The binder covered a mostly helical surface of the hydrogenase maturation peptidase HycI from unclassified Elusimicrobiota. On this surface, nonpolar side chains from helices and an adjoining loop lay among several acidic residues. All structures and outcomes described here came from computational prediction, not measurement, and may not reflect real binding.

Target sequence: MDEEIKKEITPEGETVIVCIGSELRGDDGLGPYVGARLKAMGQAEGIRHKAMDQAQGLRREGEESKFEVINAFSVIENYLDKIISSKPRKLIIVDAAFFGGKPGEMKILPPDKLSSYKIVSTHSFPLEVLLGIIKEDLPDLKIVILGVQPENIDYKEGLSPDAKASAGEIIAFFNSL

Starting sequence of the 64-residue minibinder: MTEEEKEMAFKARGLRIIYKKYKGKDNEKALKVLKKLASEKNLEKYLKMSDEELEKEFDEEIKQ

Structure prediction before any mutation:
């Protein structure tokens, strides 16, 4: 994964990661795939801390979570209030997008030029409008959109090999923080 | 405009109205109403309405 992409998706202060897509539409399932794995790692980390505290009778030294994960699937509009009330400094969107790259290729998409790309999972509501609404309440919010080029969005479950490899790189990066 | 383009235009306009008017508890119901109305045929009647008329339509549908 490019160092410039890593820099853009590195958490900064209160950070929310929103994963978008549909598991029923081929590589459009990339966002939910990433979101599920990131949420599972956060739950497992919390369980390990709790079990360690009980076994040792010690107070946990705080290691704060670096980010919150919202697996919004194709209904990000239902999470606007949750995103805004979290008061994040940085919002990271993970989604499939056709930007003229090769399957699995990653790109940081400018939030103000999303109409220049085919954002697959925004077919319910325009993502630009949703992000604009969030920015109205949080004008200093940094929005980063990580697009992953799909091979296909056919009506079937499962990621293509290239999409799955890219999802794995994204998951590994956030897990390394 | 294609039917798909009409649907997206209506959804974008409706979403802005809903979020600004129905902040908080009511916007989940309003979002469900917007999705329901957006799935109807003949969206042109909604596209011709003023924002105030659309807000009234949402209010009436939410009460049902």
């Amino acid at each position: 994964m490019d160092e410039e992409i890593k820099k853009e998706i590195t958490p900064e202060g209160e950070t929310v990661i929103v994963c978008i897509g549909s598991e029923l539409r081929g590589d459009d399932g990339l966002g939910p795939y990433v979101g599920a794995r990131l949420k599972a790692m956060g739950q497992a980390e919390g369980i390990r801390h709790k079990a360690m505290d009980q076994a040792q009778g010690l107070r946990r030294e705080g290691e704060e979570s670096k980010f919150e994960v919202i697996n919004a699937f194709s209904v990000i509009e239902n999470y606007l209030d949750k995103i805004i009330s979290s008061k994040p400094r940085k919002l990271i969107i993970v989604d499939a997008a056709f930007f003229g790259g090769k399957p699995g290729e990653m790109k940081i998409l400018p939030p103000d030029k999303l109409s220049s790309y085919k954002i697959v999972s925004t077919h319910s509501f325009p993502l630009e409008v949703l992000l604009g609404i969030i920015k109205e309440d949080l004008p200093d919010l940094k929005i980063v959109i990580l697009g992953v080029q799909p091979e296909n969005i056919d009506y079937k479950e499962g990621l293509s090999p290239d999409a799955k490899a890219s999802a794995g790189e994204i998951i590994a990066f956030f897990n390394s923080l | 405009m294609t039917e798909e383009e009409k649907e997206m235009a209506f959804k974008a306009r409706g979403l802005r109205i809903i979020y600004k008017k129905y902040k908080g508890k009511d916007n989940e119901k309003a979002l469900k109403v917007l999705k329901k109305l957006a799935s109807e045929k003949n969206l042109e009647k909604y596209l011709k309405m003023s924002d105030e008329e659309l807000e009234k339509e949402f209010d009436e549908e939410i009460k049902q």

In the starting model, the binder's first helix placed M8 against target P126, K11 against target S124 and F125, and A12 against target V129. Further along, L15 rested on target F125, L130 and I133, R16 formed a salt bridge with target E136, and Y19 lay on target L80, I84 and I133 while hydrogen bonding to target D137. From the second helix, L31, L34 and K35 gathered around target F125, with L31 and K35 also meeting target E77. Every replacement was made in the binder, and each step was compared with the working design, the best obtained up to that point.

With M8A, the predicted interface was about as good as that of the starting design. The methionine in the first helix had rested on target P126, whereas the short alanine kept no steady contact. That nonpolar contact therefore appeared to contribute little, and M8 was retained.

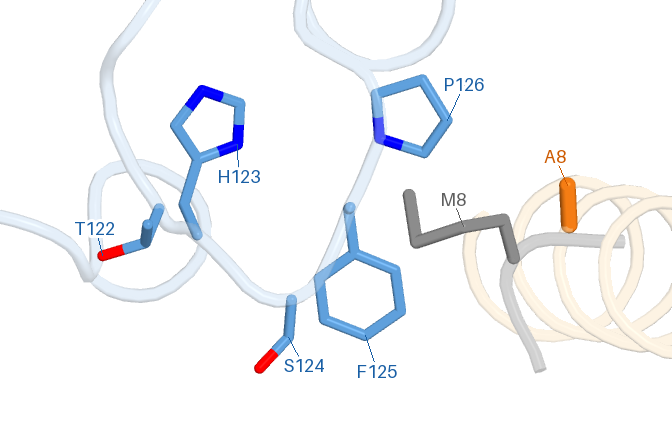
M8A near target H123, S124, F125 and P126, with the old side chain in gray, the new one in orange and the target's residues in blue. The close-ups each come from a single predicted structure, whose polar contacts are dashed; the description keeps to bonds found in a majority of the models.

When R16H was modeled, the stability of the complex was essentially unaffected. Histidine gave up the salt bridge with target E136 but hydrogen bonded to the same residue and lay against target I133. A polar partner for E136 may thus have been sufficient without a full positive charge. The working design kept R16.

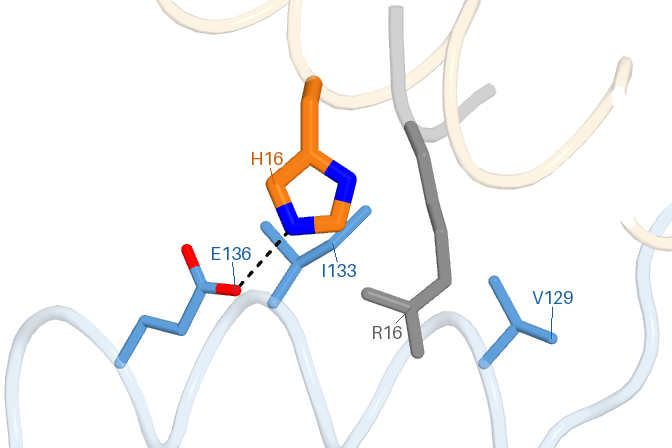
R16H with target V129, I133 and E136.

The combination K11R/L15K/K23L/N27L was predicted to make the binder bind worse. The variant could not be placed reliably on the target, so its contacts were unknown. L15K put a charge where leucine had met the nonpolar target residues F125, L130 and I133, a plausible cost. However, K11R also altered a contacting residue, and the loop replacements could have mattered even though K23 and N27 had made no steady contact. None was carried forward.

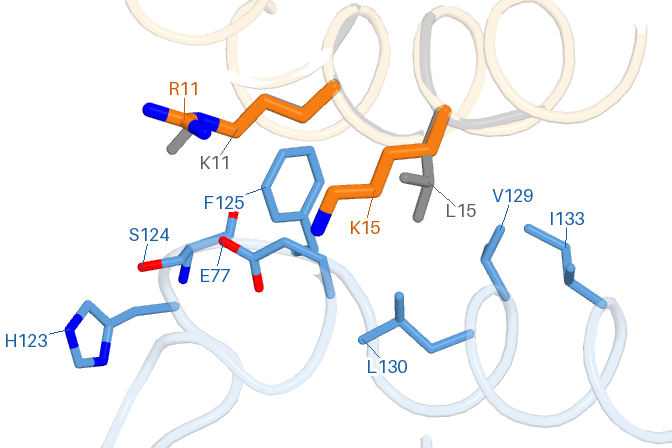
L15K and K11R overlaid on the earlier design's pose, near target S124, F125, L130 and I133.

The next step, L31F, improved predicted binding. In the second helix, leucine had touched target E77 and F125, while phenylalanine held only the contact with E77. Elsewhere, the backbone of binder G24 gained a hydrogen bond to target D81. The contacts of the ring itself did not explain the gain, although its bulk may have adjusted how the binder sat. L31F entered the working design.

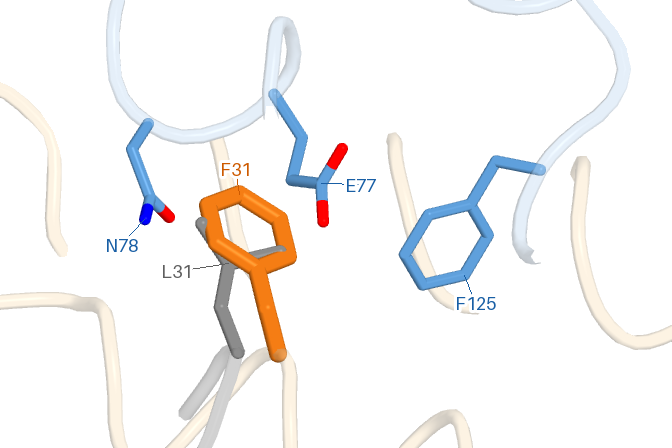
L31F with target E77, N78 and F125.

The binder carrying Y22H roughly matched the working design in predicted binding. The tyrosine in the first helix had only grazed target D81, and histidine made no lasting contact. Binder L15 also lost its contact with target I133, at no evident cost. Position 22 appeared peripheral, and Y22 was kept.

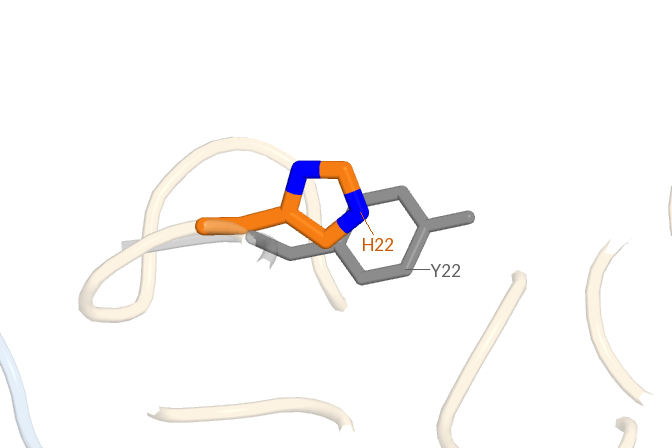
Y22H, with no target residue close enough to be drawn.

With L15P, the predicted interface was far better than that of the working design. Proline kept the contact with target F125 and exchanged target L130 and I133 for V129. Binder Y19 moved its hydrogen bond from target D137 to D81, F31 gained contacts with target L80 and F125, and M8 left target P126. Proline lacks a backbone amide hydrogen and usually disturbs a helix. Here its compact ring, or a local bend, may have let both helices settle more favorably against the target. L15P was carried forward.

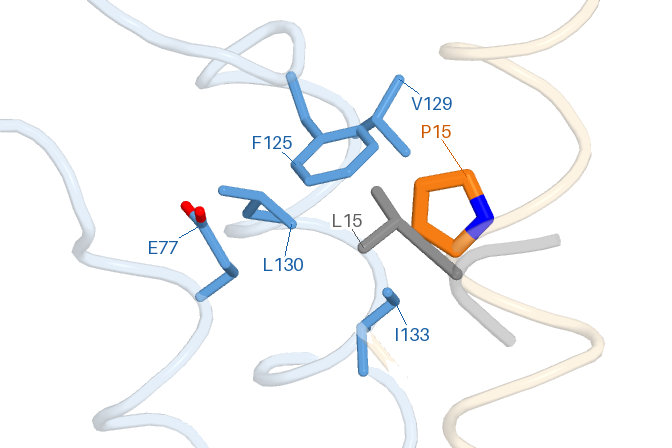
L15P with target F125, V129, L130 and I133.

When E28N was modeled, the complex was destabilized. Both side chains lay against target N78 from the second helix, and the only contact lost was the packing of binder R16 on target E136. The local contacts did not account for the decline, and removing a negative charge near an acidic surface brought no net benefit. E28 remained.

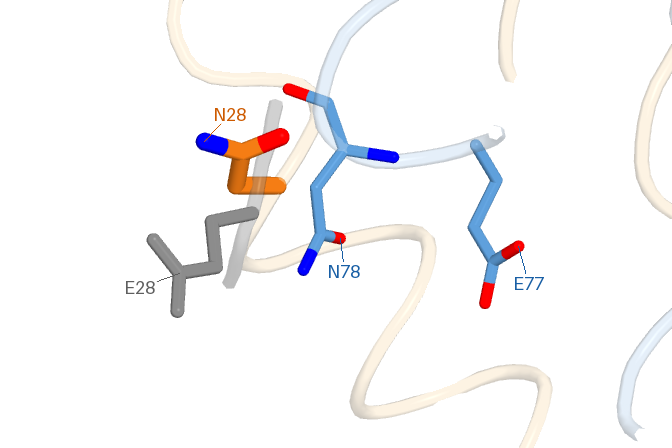
E28N with target E77 and N78.

M8Q/A12V/P15L/F31L was predicted to make binding far worse. No dependable binding pose emerged. The set reversed both earlier gains, removing the proline from target F125 and V129 and the phenylalanine from target E77, L80 and F125. Those reversions probably contributed, but their effect could not be separated from that of the replacements at M8, which had no steady contact, and A12, which only brushed V129. The set was discarded.

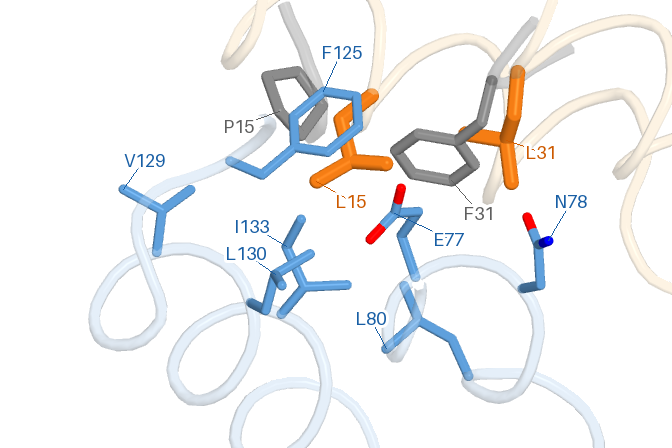
P15L and F31L with target E77, L80, F125, V129, L130 and I133.

The single replacement F31G greatly weakened predicted binding. The phenylalanine had spanned target E77, L80 and F125, and without it the model found no convincing placement for the binder. Glycine offers no side chain for packing and also favors helices poorly, so either property could have been responsible. F31 was retained.

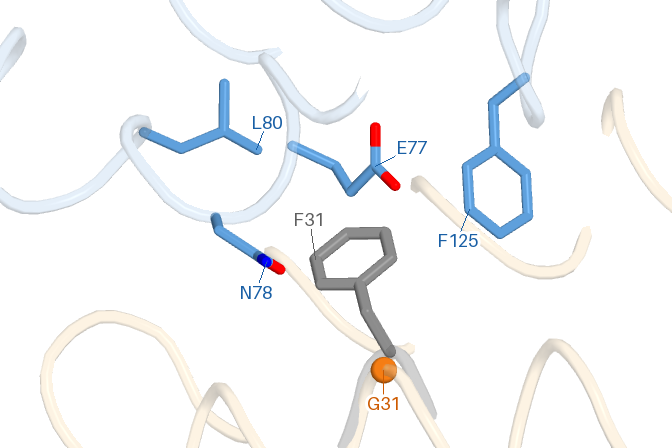
F31G overlaid on the earlier design's pose, near target E77, N78, L80 and F125.

The binder carrying F31T fell far short of the working design in predicted binding. Its position on the target was likewise unresolved. Threonine is small, polar and branched near the backbone, and it probably could not cover target L80 and F125 as the ring had. Together with the glycine and leucine results, this suggested that position 31 needed nonpolar bulk, and phenylalanine stayed.

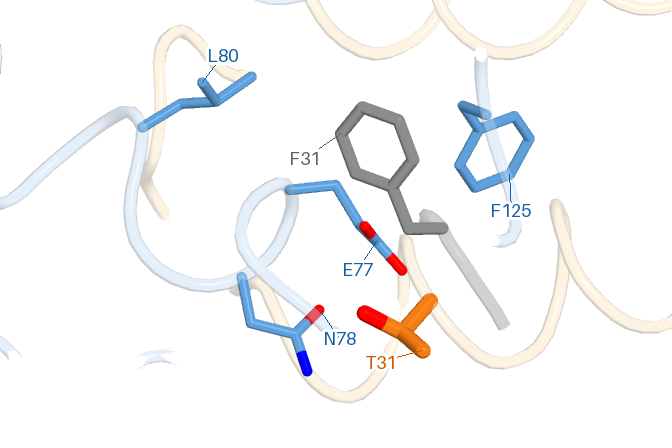
F31T overlaid on the earlier design's pose, near target E77, N78, L80 and F125.

With K11A, the predicted interface was far poorer than that of the working design. The lysine in the first helix had lain along target S124 and F125 and donated a hydrogen bond to the S124 backbone. Alanine made only glancing contact with this loop and target V129, and binder R16 no longer packed against target E136. The loss could have reflected the missing hydrogen bond, the missing length of side chain, or both. K11 was kept.

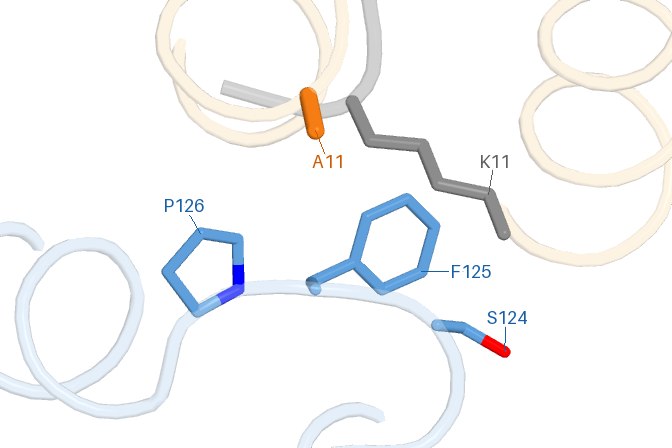
K11A with target S124, F125 and P126.

When R16A/Y19F/L34M/M49L was modeled, the complex was strongly destabilized. The binder had no well-defined pose. R16A removed the charge that had paired with target E136, and Y19F removed the hydroxyl that had bonded to target D81. L34M changed a side chain resting on target F125, while M49L lay in a loop without steady target contact. Loss of the polar groups was a reasonable explanation, but no replacement was isolated, and none was adopted.

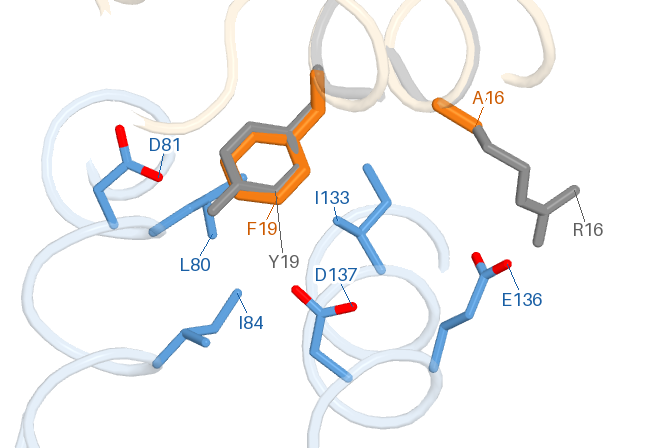
Y19F and R16A with target L80, D81, I84, I133, E136 and D137.

M8Y/K11M/L34V/E40Q was predicted to make the binder bind better. Where M8 had made no steady contact, tyrosine lay on target P126 and hydrogen bonded to target E128. M11 lost the hydrogen bond to target S124 but stayed on F125, as did the smaller V34, and loop position 40 remained free of steady contact. Binder N27 gained a hydrogen bond to target D81, while packing was lost between P15 and target V129, R16 and target E136, and F31 and target L80. The gain could not be assigned to any one replacement. Set beside K11A, however, it suggested that a long side chain reaching F125 could serve at position 11 without the hydrogen bond. The whole set entered the working design.

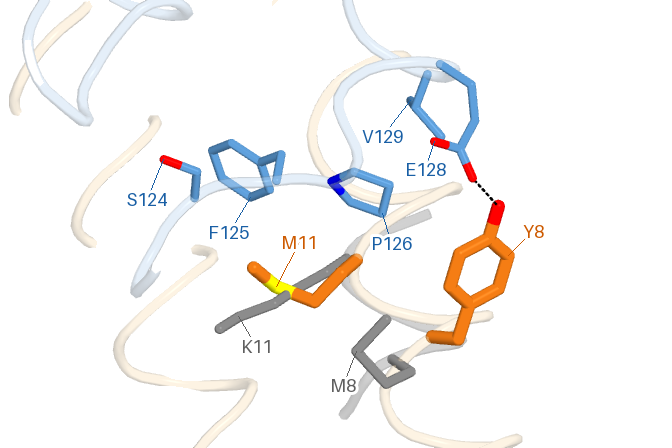
K11M and M8Y with target S124, F125, P126, E128 and V129.

The next step, K35R, left predicted binding about the same. The lysine in the second helix had formed a salt bridge with target E77 while resting on F125. Arginine stayed on F125 but turned to target S124, packing against it and hydrogen bonding to its backbone. Binder P15 and F31 also regained their contacts with target V129 and L80, respectively. These gains may have offset the lost salt bridge, and K35 was retained.

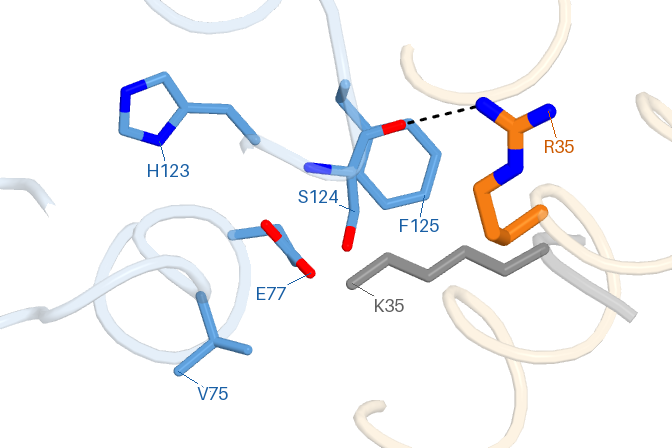
K35R with target V75, E77, H123, S124 and F125.

The binder carrying R16L performed far worse than the working design in predicted binding. Arginine had lain against target I133 and paired with E136, whereas the leucine variant yielded no trustworthy pose. Leucine could in principle pack on I133 but offers nothing to a carboxylate. Since histidine had been tolerated in an earlier design, the position appeared to need a polar partner for E136. R16 stayed.

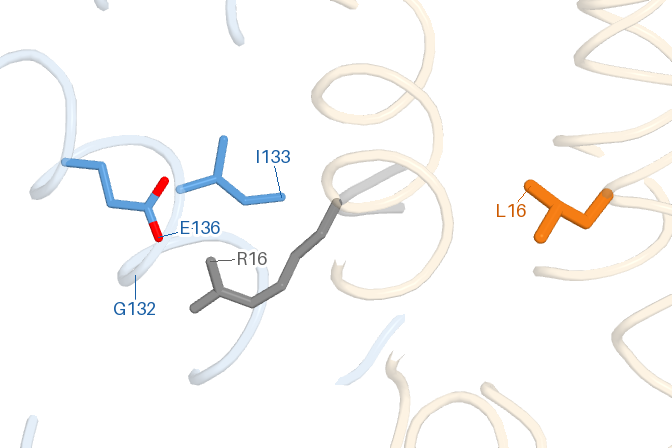
R16L overlaid on the earlier design's pose, near target G132, I133 and E136.

With M11R/Y22P/K23L/F31I, the predicted interface was far worse than that of the working design. The model again failed to settle on a placement. M11R introduced a charge beside target F125, Y22P put a second proline in the first helix, and F31I removed the ring from target E77 and F125. K23L eliminated a salt bridge that this loop residue had by then formed with target D137. Any of these could have contributed, and the set was not kept.

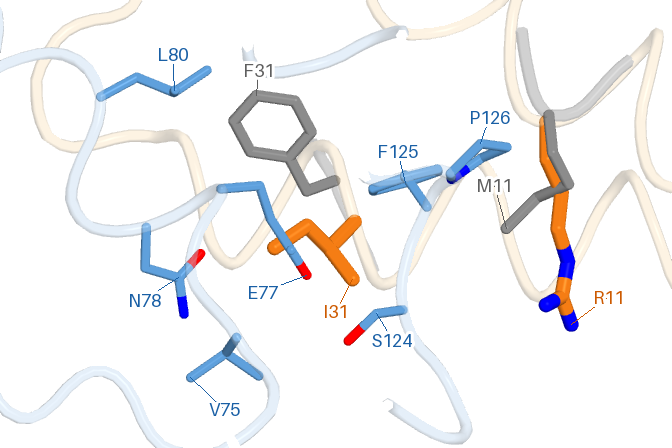
F31I and M11R overlaid on the earlier design's pose, near target E77, L80, S124 and F125.

The best design overall carried M8Y/K11M/L15P/L31F/L34V/E40Q. It was predicted to bind far better than the starting design, and its interface was modeled with confidence.

Final sequence: MTEEEKEYAFMARGPRIIYKKYKGKDNEKAFKVVKKLASQKNLEKYLKMSDEELEKEFDEEIKQ

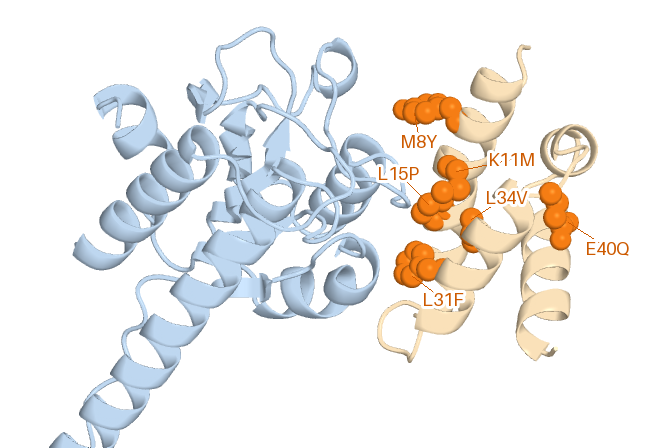
The whole final complex, with the target in pale blue, the binder in pale orange and the side chains that differ from the start as orange spheres.

Taken together, the predictions favored a binder that surrounded target F125 with nonpolar surface, supplied by M11, P15, F31, V34 and the hydrocarbon portion of K35. The clearest single preferences were for proline over leucine at position 15, a large aromatic ring at position 31, and a side chain longer than alanine at position 11. Around this core, the favored design met the target's acidic residues with polar or basic groups: Y8 at E128, R16 at E136, K23 at D137, K35 at E77, and Y19, N27 and the G24 backbone at D81. Y19 also covered the nonpolar target residues L80, I84 and I133, although its contribution, like that of Y8, was never isolated. Histidine at position 16 and arginine at position 35 were tolerated. The predictions argued against glycine or threonine at position 31, alanine at position 11, asparagine in place of E28, and a purely nonpolar side chain at position 16 facing target E136.